# Reviewing a minibinder against a Peronosporaceae enoyl-CoA reductase

A tryptophan on a target helix was the landmark of this site, which also took in a strand rich in isoleucine and valine and the loops at either end of it. The target was peroxisomal trans-2-enoyl-CoA reductase from Peronosporaceae, possibly just one domain of it, and the binder was a 69-residue miniprotein. All structures here were computer models, and all effects on binding were predicted from them, not measured.

Target sequence: MKEHGGSIVNIIIVLDKGNPCLAHSAAARAGIESLSKSLSVEWASSGITLNCVAPGIILSSCVENYPSGAEMLVYAAEKATAAKRMGSVEEVSASVLYYLSPAGAYVTGDTMHVDGGWHLMGPLLDVPEHENNRSYGTCKL

Starting binder: SAAALVLSDDPPKRYEEVLELVLSLARRQGVDADPEVEYIETPDGNTLMIVRMRNDFLEQTFFILFRKS

Co-folded model of the target and the binder:
């Protein structure tokens, strides 16, 4: 019996002043994951799954239009991830498709990190400028 | 919860109820922004609703699959 006419996937991207955050924010993600787990249990009796996808550093068409930003993201991915590369939109969309498909029907309250291990690494980027200047660079938590 | 998700009934009410639900979820997580909403019909006759909400700190994109009855 297919009980899921309703599958929900929430893609979560942490930002710094409207831009993708290059440092992993464990606290922001933990809060989202905790709430999503609670709601997935509440909604299970209605035949609804709720899962999250947390992408890492992903090559997108917006990045391709701004080559200087792309170099910074390539460098960040090489330093901050175990995979030492950016991920692709296709690698992220595959996780969404899994959760929305019948293969994912028994999965709820889960978070898939599609990030080449980024969330497991310590901070690998230094703040670019930090002496007597205004704050640059890293996400504030 | 007073806002039960009804996936096998009237599509207009279903869509509004689900939109309210994901807005409530996003607001609990600190995103209080106008949603961008898109609907796509899948080849097998289901409806995919995509809701994106974004502020300076967080972007959330919800993919909601409504199965035909």
């Amino acid at each position: 019996m297919k009980e899921h006419g309703g599958s929900i996937v929430n893609i979560i991207i942490v930002l710094d002043k409207g831009n993708p955050c290059l440092a992993h924010s464990a606290a922001a993600r933990a809060g989202i994951e905790s709430l999503s787990k609670s709601l997935s249990v509440e909604w299970a009796s209605s035949g609804i799954t709720l899962n999250c996808v947390a992408p890492g550093i992903i090559l997108s068409s917006c990045v391709e239009n701004y080559p200087s930003g792309a170099e910074m993201l390539v460098y960040a991915a090489e330093k901050a991830t175990a995979a030492k590369r950016m991920g692709s939109v296709e690698e992220v969309s595959a996780s969404v498709l899994y959760y929305l498909s019948p293969a994912g029907a028994y999965v709820t309250g889960d978070t898939m990190h599609v990030d080449g291990g980024w969330h497991l690494m310590g901070p690998l980027l230094d703040v670019p400028e930090h002496e007597n200047n205004r704050s640059y660079g890293t996400c504030k938590l | 919860s007073a806002a039960a998700l009804v996936l096998s009934d009237d599509p207009p009410k279903r869509y509004e109820e689900v939109l309210e639900l994901v807005l409530s979820l996003a607001r609990r997580q600190g995103v209080d922004a106008d949603p961008e909403v898109e609907y796509i019909e899948t080849p097998d006759g289901n409806t995919l609703m995509i809701v994106r909400m974004r502020n300076d700190f967080l972007e959330q994109t919800f993919f909601i699959l409504f199965r035909k009855s």

In the starting model, the binder's third strand and adjoining loops ran along the target. Binder F57, E59, T61, F63, L65 and R67 made backbone hydrogen bonds with target L15, I13, I11, V9, S7 and G5, respectively. On the binder's first helix, L21 rested against the tryptophan, target W43, while L25, R28 and Q29 together covered target I32, L35 and L39.

Each candidate carried one binder mutation and was compared with the incumbent, the best design up to that point.

## R14->Y

Affinity annotation (R14->Y): no predicted departure from the incumbent. In the binder's first helix, R14 had only grazed target G5. Tyrosine lay against target H4, while binder D56 lost its packing with target K17. The new aromatic contact brought no net gain, and the starting design stayed in place.

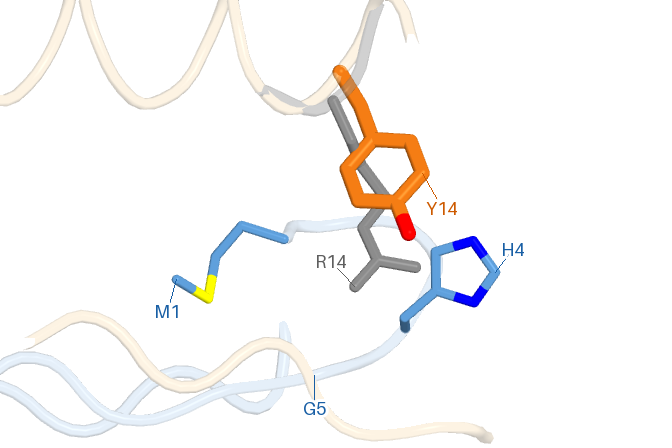
R14->Y near target M1, H4 and G5, with the old side chain in gray, the new one in orange and target residues in blue. These views use one predicted model apiece and draw its polar contacts as dashes; the text counts only contacts that most of the models share.

## F57->N

Scoring F57->N suggested unchanged binding in the model. This binder loop residue held target L15 through a backbone hydrogen bond, which asparagine kept. Since a small polar group could replace the ring, the main chain probably did the work here. The mutation was not retained.

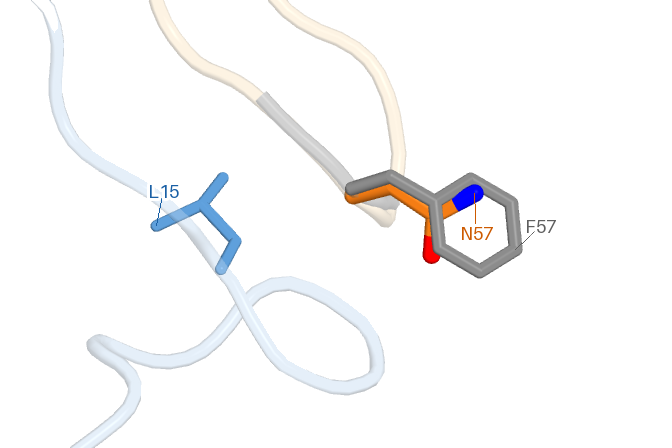
F57->N beside target L15.

## Q60->L

The Q60->L mutation was predicted to spare affinity for the target. On the binder's third strand, glutamine had leaned on target N10, whereas leucine met target I12. Each pairing was chemically reasonable, polar with polar or nonpolar with nonpolar, and the exchange appeared even. Q60 stayed.

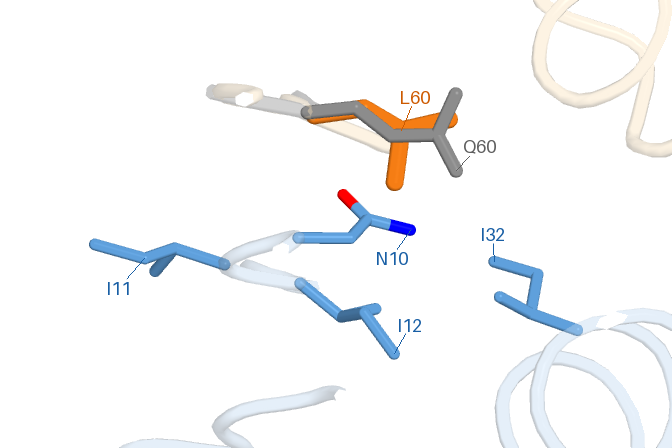
Q60->L among target N10, I11, I12 and I32.

## N55->V

Affinity annotation (N55->V): predicted to be level with the incumbent. Asparagine in this binder loop had brushed target L15 and G18, and valine made no lasting contact. Binder F57 and Q60 gained packing with target V14 and I12, respectively. However, binder R54 lost its hydrogen bond to target G18, and binder D56 lost both its bond and its packing with target K17. These shifts may have cancelled, and N55 was kept.

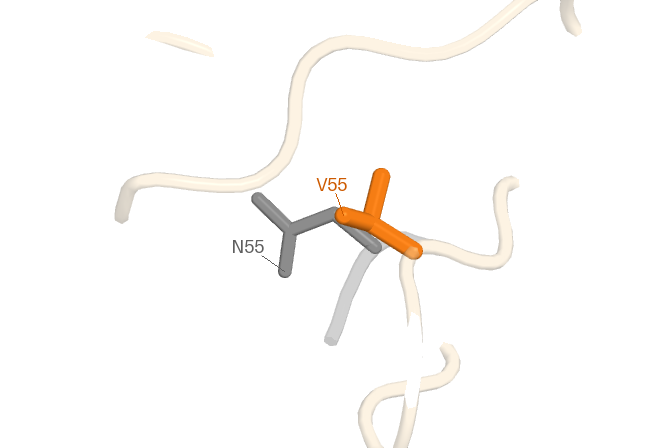
N55->V, with no target residue close enough to be drawn.

## R67->H

Scoring R67->H pointed to no change in predicted binding. In the binder's tail, arginine had packed against target G5 and hydrogen-bonded to the backbones of target G5 and L100. The shorter histidine only skimmed target H4, G5, S7 and L100. Those bonds therefore looked dispensable in this design, though the incumbent kept R67.

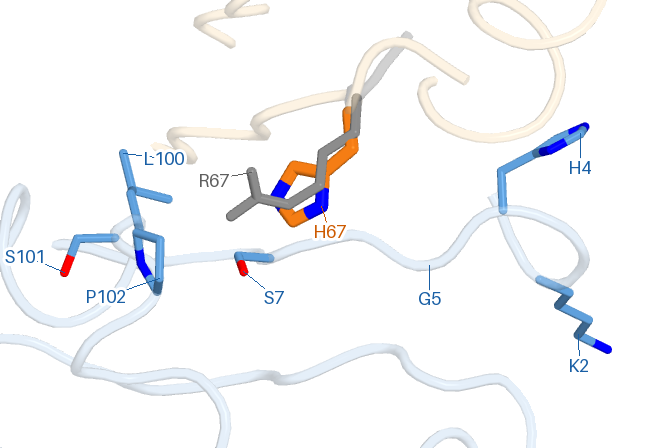
R67->H near target H4, G5, S7 and L100.

## Q29->H

The Q29->H mutation left predicted affinity about where it was. Histidine sat against target I32 and L35 just as glutamine had, and binder R67 picked up contact with target G6. Either polar side chain seemed able to cover this nonpolar patch from the binder's first helix. Q29 remained.

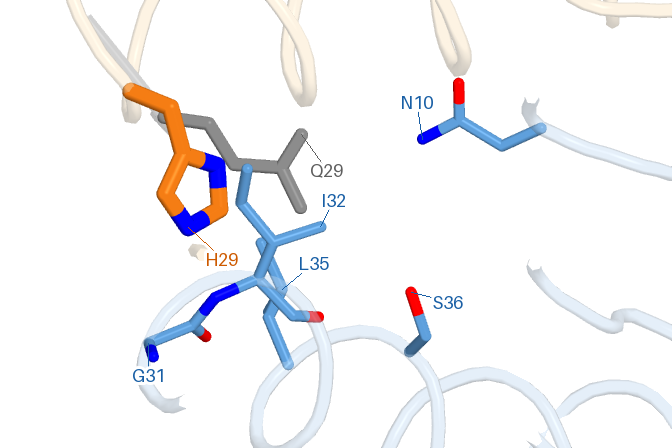
Q29->H facing target I32 and L35.

## D56->S

Affinity annotation (D56->S): no computed difference from the incumbent. Aspartate in this binder loop had made backbone hydrogen bonds with target K17 and G18 and rested against K17. Serine kept only a faint touch on target L15. Neither those contacts nor a negative charge near the lysine appeared essential, but serine was not adopted.

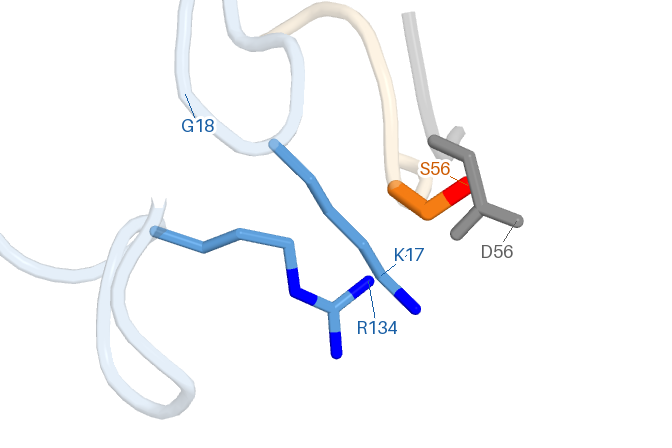
D56->S near target K17, G18 and R134.

## D56->E

Scoring D56->E suggested that modelled binding held steady. Glutamate preserved the charge and both backbone bonds to target K17 and G18, although the packing against K17 lapsed. The binder loop accommodated the extra methylene without apparent benefit, so D56 stayed.

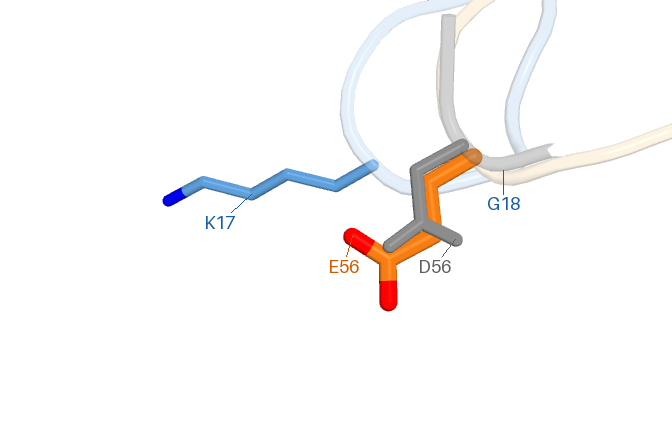
D56->E beside target K17 and G18.

## D56->G

The D56->G mutation was predicted to compromise affinity. The candidate could not be placed reliably on the target, so there were no new contacts to compare with aspartate's bonds to target K17 and G18. Serine had given up those bonds harmlessly, which made their loss a poor explanation. More plausibly, glycine left the binder loop too flexible. The candidate was dropped.

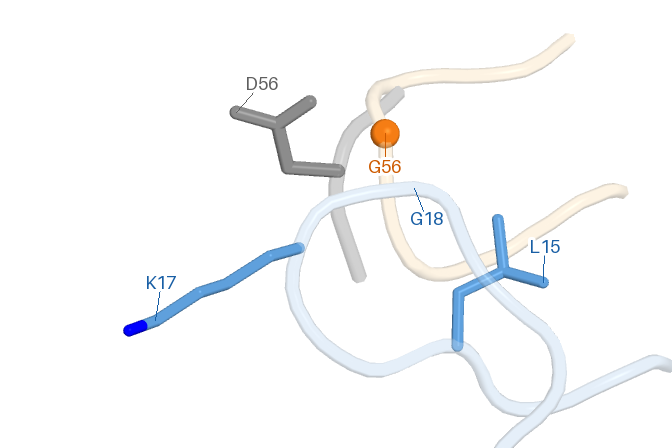
D56->G laid onto the earlier design's pose, near target L15, K17 and G18.

## R67->M

Affinity annotation (R67->M): predicted to match the incumbent. Methionine, long like arginine but uncharged, gave up the bonds to target G5 and L100 and found no stable partner. As with histidine, the binder's tail could apparently let go at little cost. The starting design remained the incumbent.

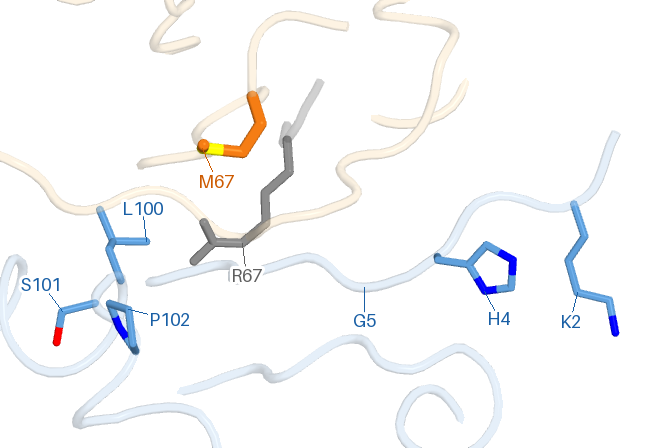
R67->M near target H4, G5 and L100.

## L25->M

Scoring L25->M suggested better binding in the model. From the binder's first helix, leucine had contacted target L35 and L39. Methionine kept both and added target S36 and L50, while binder V22 came to rest against target I8. The longer, unbranched side chain probably fitted further into the mostly nonpolar space between the target's helix and strands. This candidate became the incumbent, and M25 was carried forward.

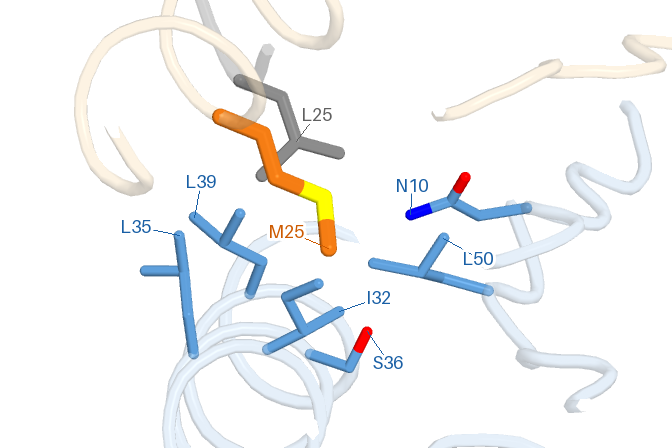
L25->M among target L35, S36, L39 and L50.

## F57->Y

The F57->Y mutation was expected to leave affinity unaltered relative to the M25 incumbent. Tyrosine maintained the binder loop's backbone bond with target L15, and its added hydroxyl gained no steady partner. F57 was kept.

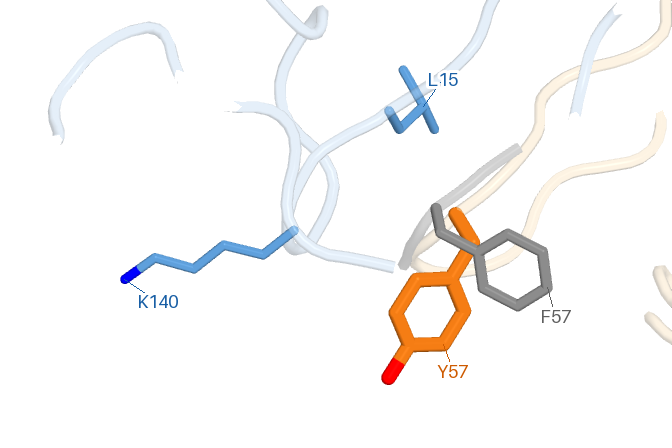
F57->Y near target L15 and K140.

## D56->E with M25 present

Affinity annotation (D56->E): again no predicted departure from the incumbent. This time glutamate retained the packing against target K17 as well as the backbone bonds to K17 and G18. In the binder's tail, S69 lost a contact with target H4. The two acids looked interchangeable in both backgrounds, and D56 remained.

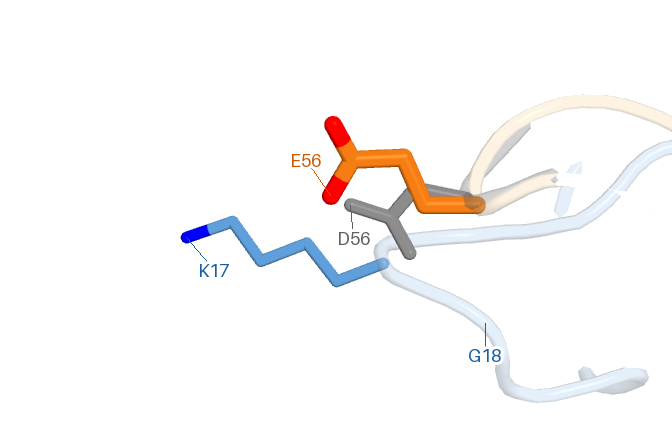
D56->E next to target K17 and G18.

## F57->N with M25 present

Scoring F57->N once more indicated unchanged predicted binding. The backbone bond to target L15 persisted, as it had with phenylalanine and tyrosine. That reinforced the inference that this binder position contributed mainly through its main chain. The incumbent stood.

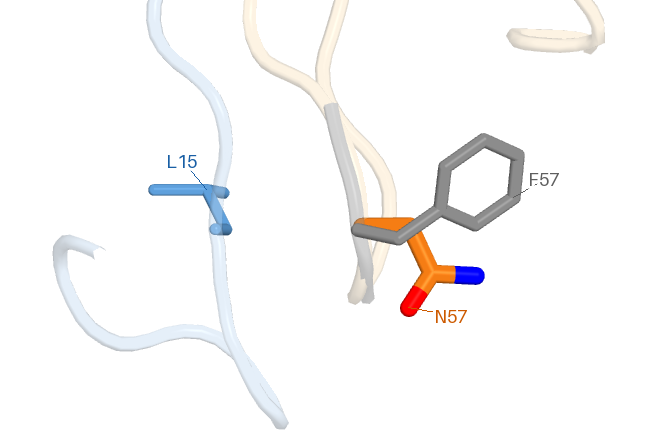
F57->N next to target L15.

## F63->Y

The F63->Y mutation was predicted to preserve affinity. On the binder's third strand, tyrosine reproduced phenylalanine's backbone bond with target V9 and its packing against target I11 and V96, while binder S69 slipped off target H4. The shared ring presumably supplied what this nonpolar surface needed, with the hydroxyl merely tolerated. F63 stayed.

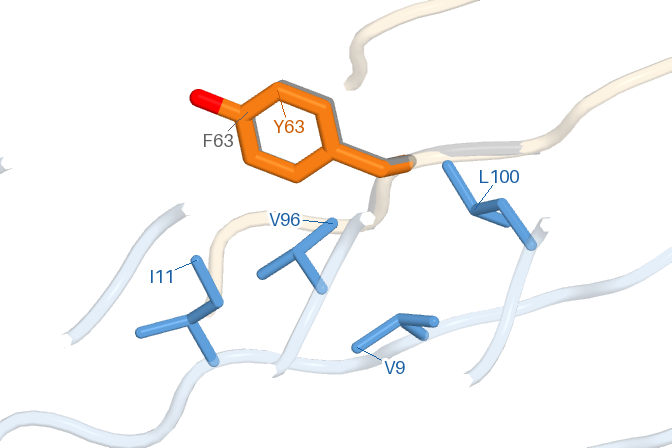
F63->Y among target V9, I11, V96 and L100.

## E59->P

Affinity annotation (E59->P): a large predicted decline from the incumbent. Glutamate in the binder's third strand had shared a backbone hydrogen bond with target I13. Proline pressed against target I13 and L15, but the bond was gone. Binder R54 also lost its contact with target L15 and its bond to G18, and binder V22 left target I8. Proline has no amide hydrogen and restricts the backbone, so it probably disrupted the strand pairing and shifted the surrounding interface. It was discarded.

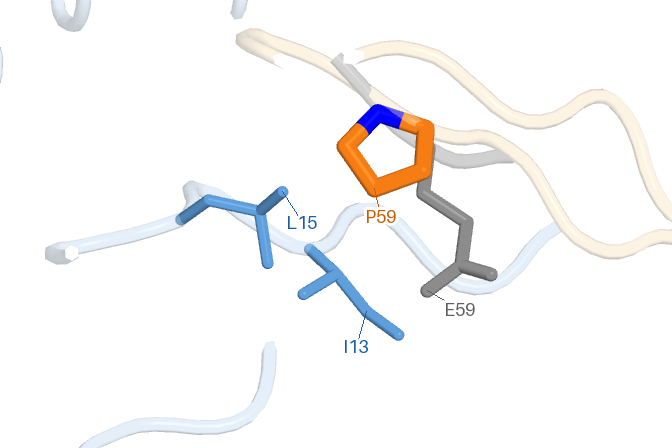
E59->P against target I13 and L15.

## R67->V

Scoring R67->V suggested much poorer binding in the model. In the M25 incumbent, this tail arginine hydrogen-bonded to target S7 and to the backbones of target G5 and L100. With valine, no dependable binding pose emerged.

Lost bonds alone did not explain this, since histidine and methionine had shed arginine's bonds without penalty. Valine's branching next to the backbone may have suited the tail badly, or the arginine may have mattered more once M25 was present. R67 was retained.

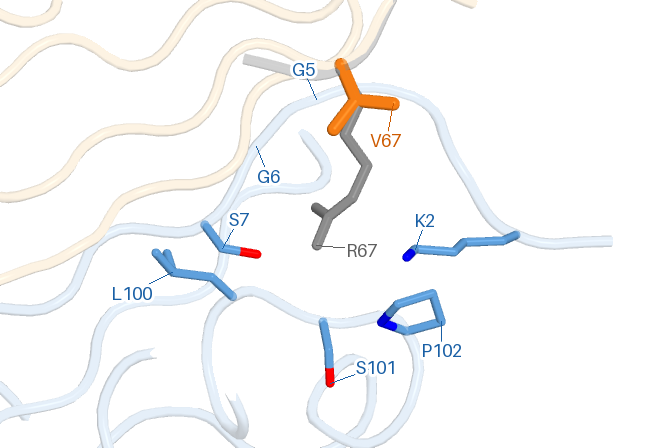
R67->V laid onto the earlier design's pose, near target G5, S7 and L100.

## V18->P

The V18->P mutation made no appreciable difference to predicted affinity. Valine in the binder's first helix had only glanced off target I8 and I48, and proline had no persistent target contact. Proline often disturbs helices, but perhaps lay early enough in this one to be accommodated. V18 was kept.

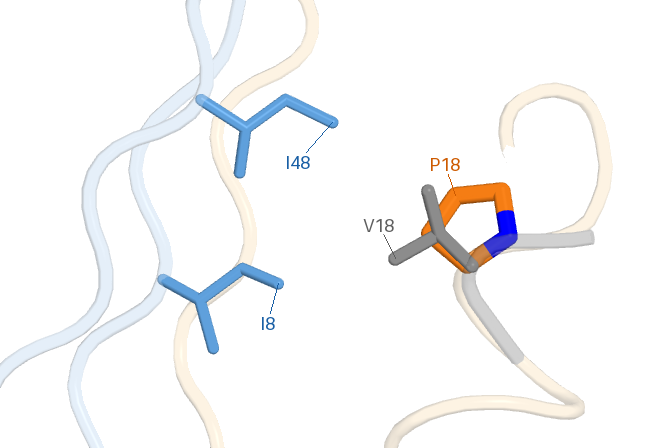
V18->P near target I8 and I48.

## E20->Q

Affinity annotation (E20->Q): a large predicted improvement over the incumbent. Neither glutamate nor glutamine at this position in the binder's first helix made sustained contact with the target. The gains appeared in the binder's N-terminal loop, where L5 formed a backbone hydrogen bond to target S46 and L7 settled against target S46 and I48. Removing a negative charge may have helped that loop reposition, but the contacts did not reveal how. This candidate became the incumbent.

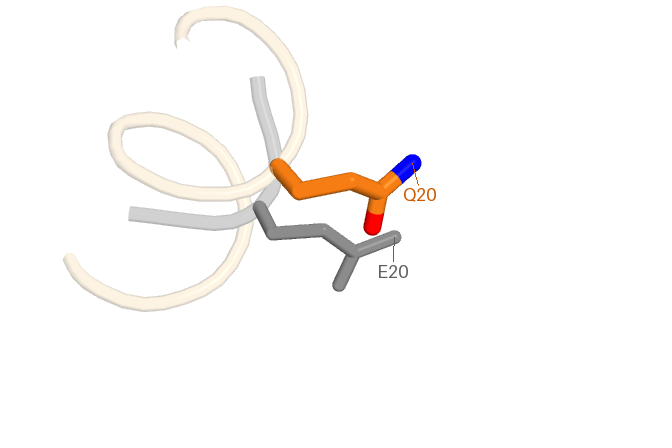
E20->Q, with no target residue near enough to be shown.

## The resulting design

The best design overall combined L25->M and E20->Q. It was predicted to bind far better than the starting binder, and its interface was modelled with confidence.

Final binder: SAAALVLSDDPPKRYEEVLQLVLSMARRQGVDADPEVEYIETPDGNTLMIVRMRNDFLEQTFFILFRKS

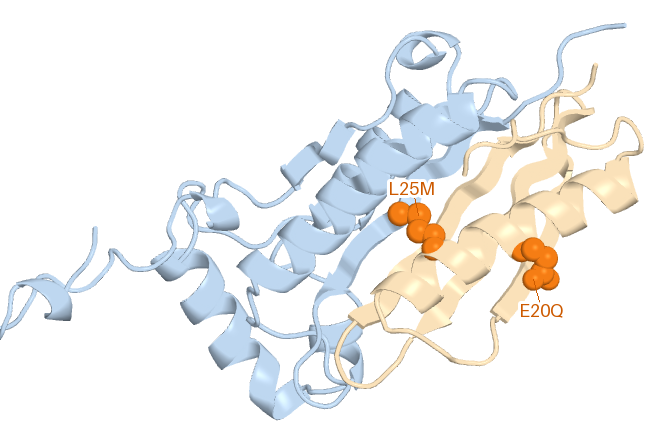
The whole final complex, with the target in pale blue, the binder in pale orange and the side chains that differ from the start as orange spheres.

## What the predictions favored at this site

The predictions favored an unbroken backbone pairing, with binder positions 57, 59, 61, 63 and 65 bonded to target L15, I13, I11, V9 and S7. Proline at binder position 59 was strongly disfavored. Side chains were more negotiable: binder position 57 accepted phenylalanine, tyrosine or asparagine, 60 accepted glutamine or leucine, and 63 took either aromatic ring tested against target I11 and V96. Nonpolar binder L58, I64 and L65 covered target V14 and I32, I8, and L100, respectively, but were never varied.

On the binder's helix, the models preferred methionine to leucine at position 25, where it finally contacted target S36, L39 and L50. Binder position 29 could be glutamine or histidine. Target W43 was covered by binder L21 and L5, with binder L7 nearby on target S46 and I48, although none of these leucines was mutated. Neutral glutamine was strongly favored over glutamate at binder position 20, apparently through an indirect effect.

The binder's loops tolerated some lost contacts, but not every substitution. Position 56 accepted aspartate, glutamate or serine, while glycine was disfavored. At position 67, histidine and methionine were tolerated in the starting design, but valine fared very poorly alongside M25. The predictions thus supported keeping arginine there and avoiding valine at 67, glycine at 56 and proline at 59.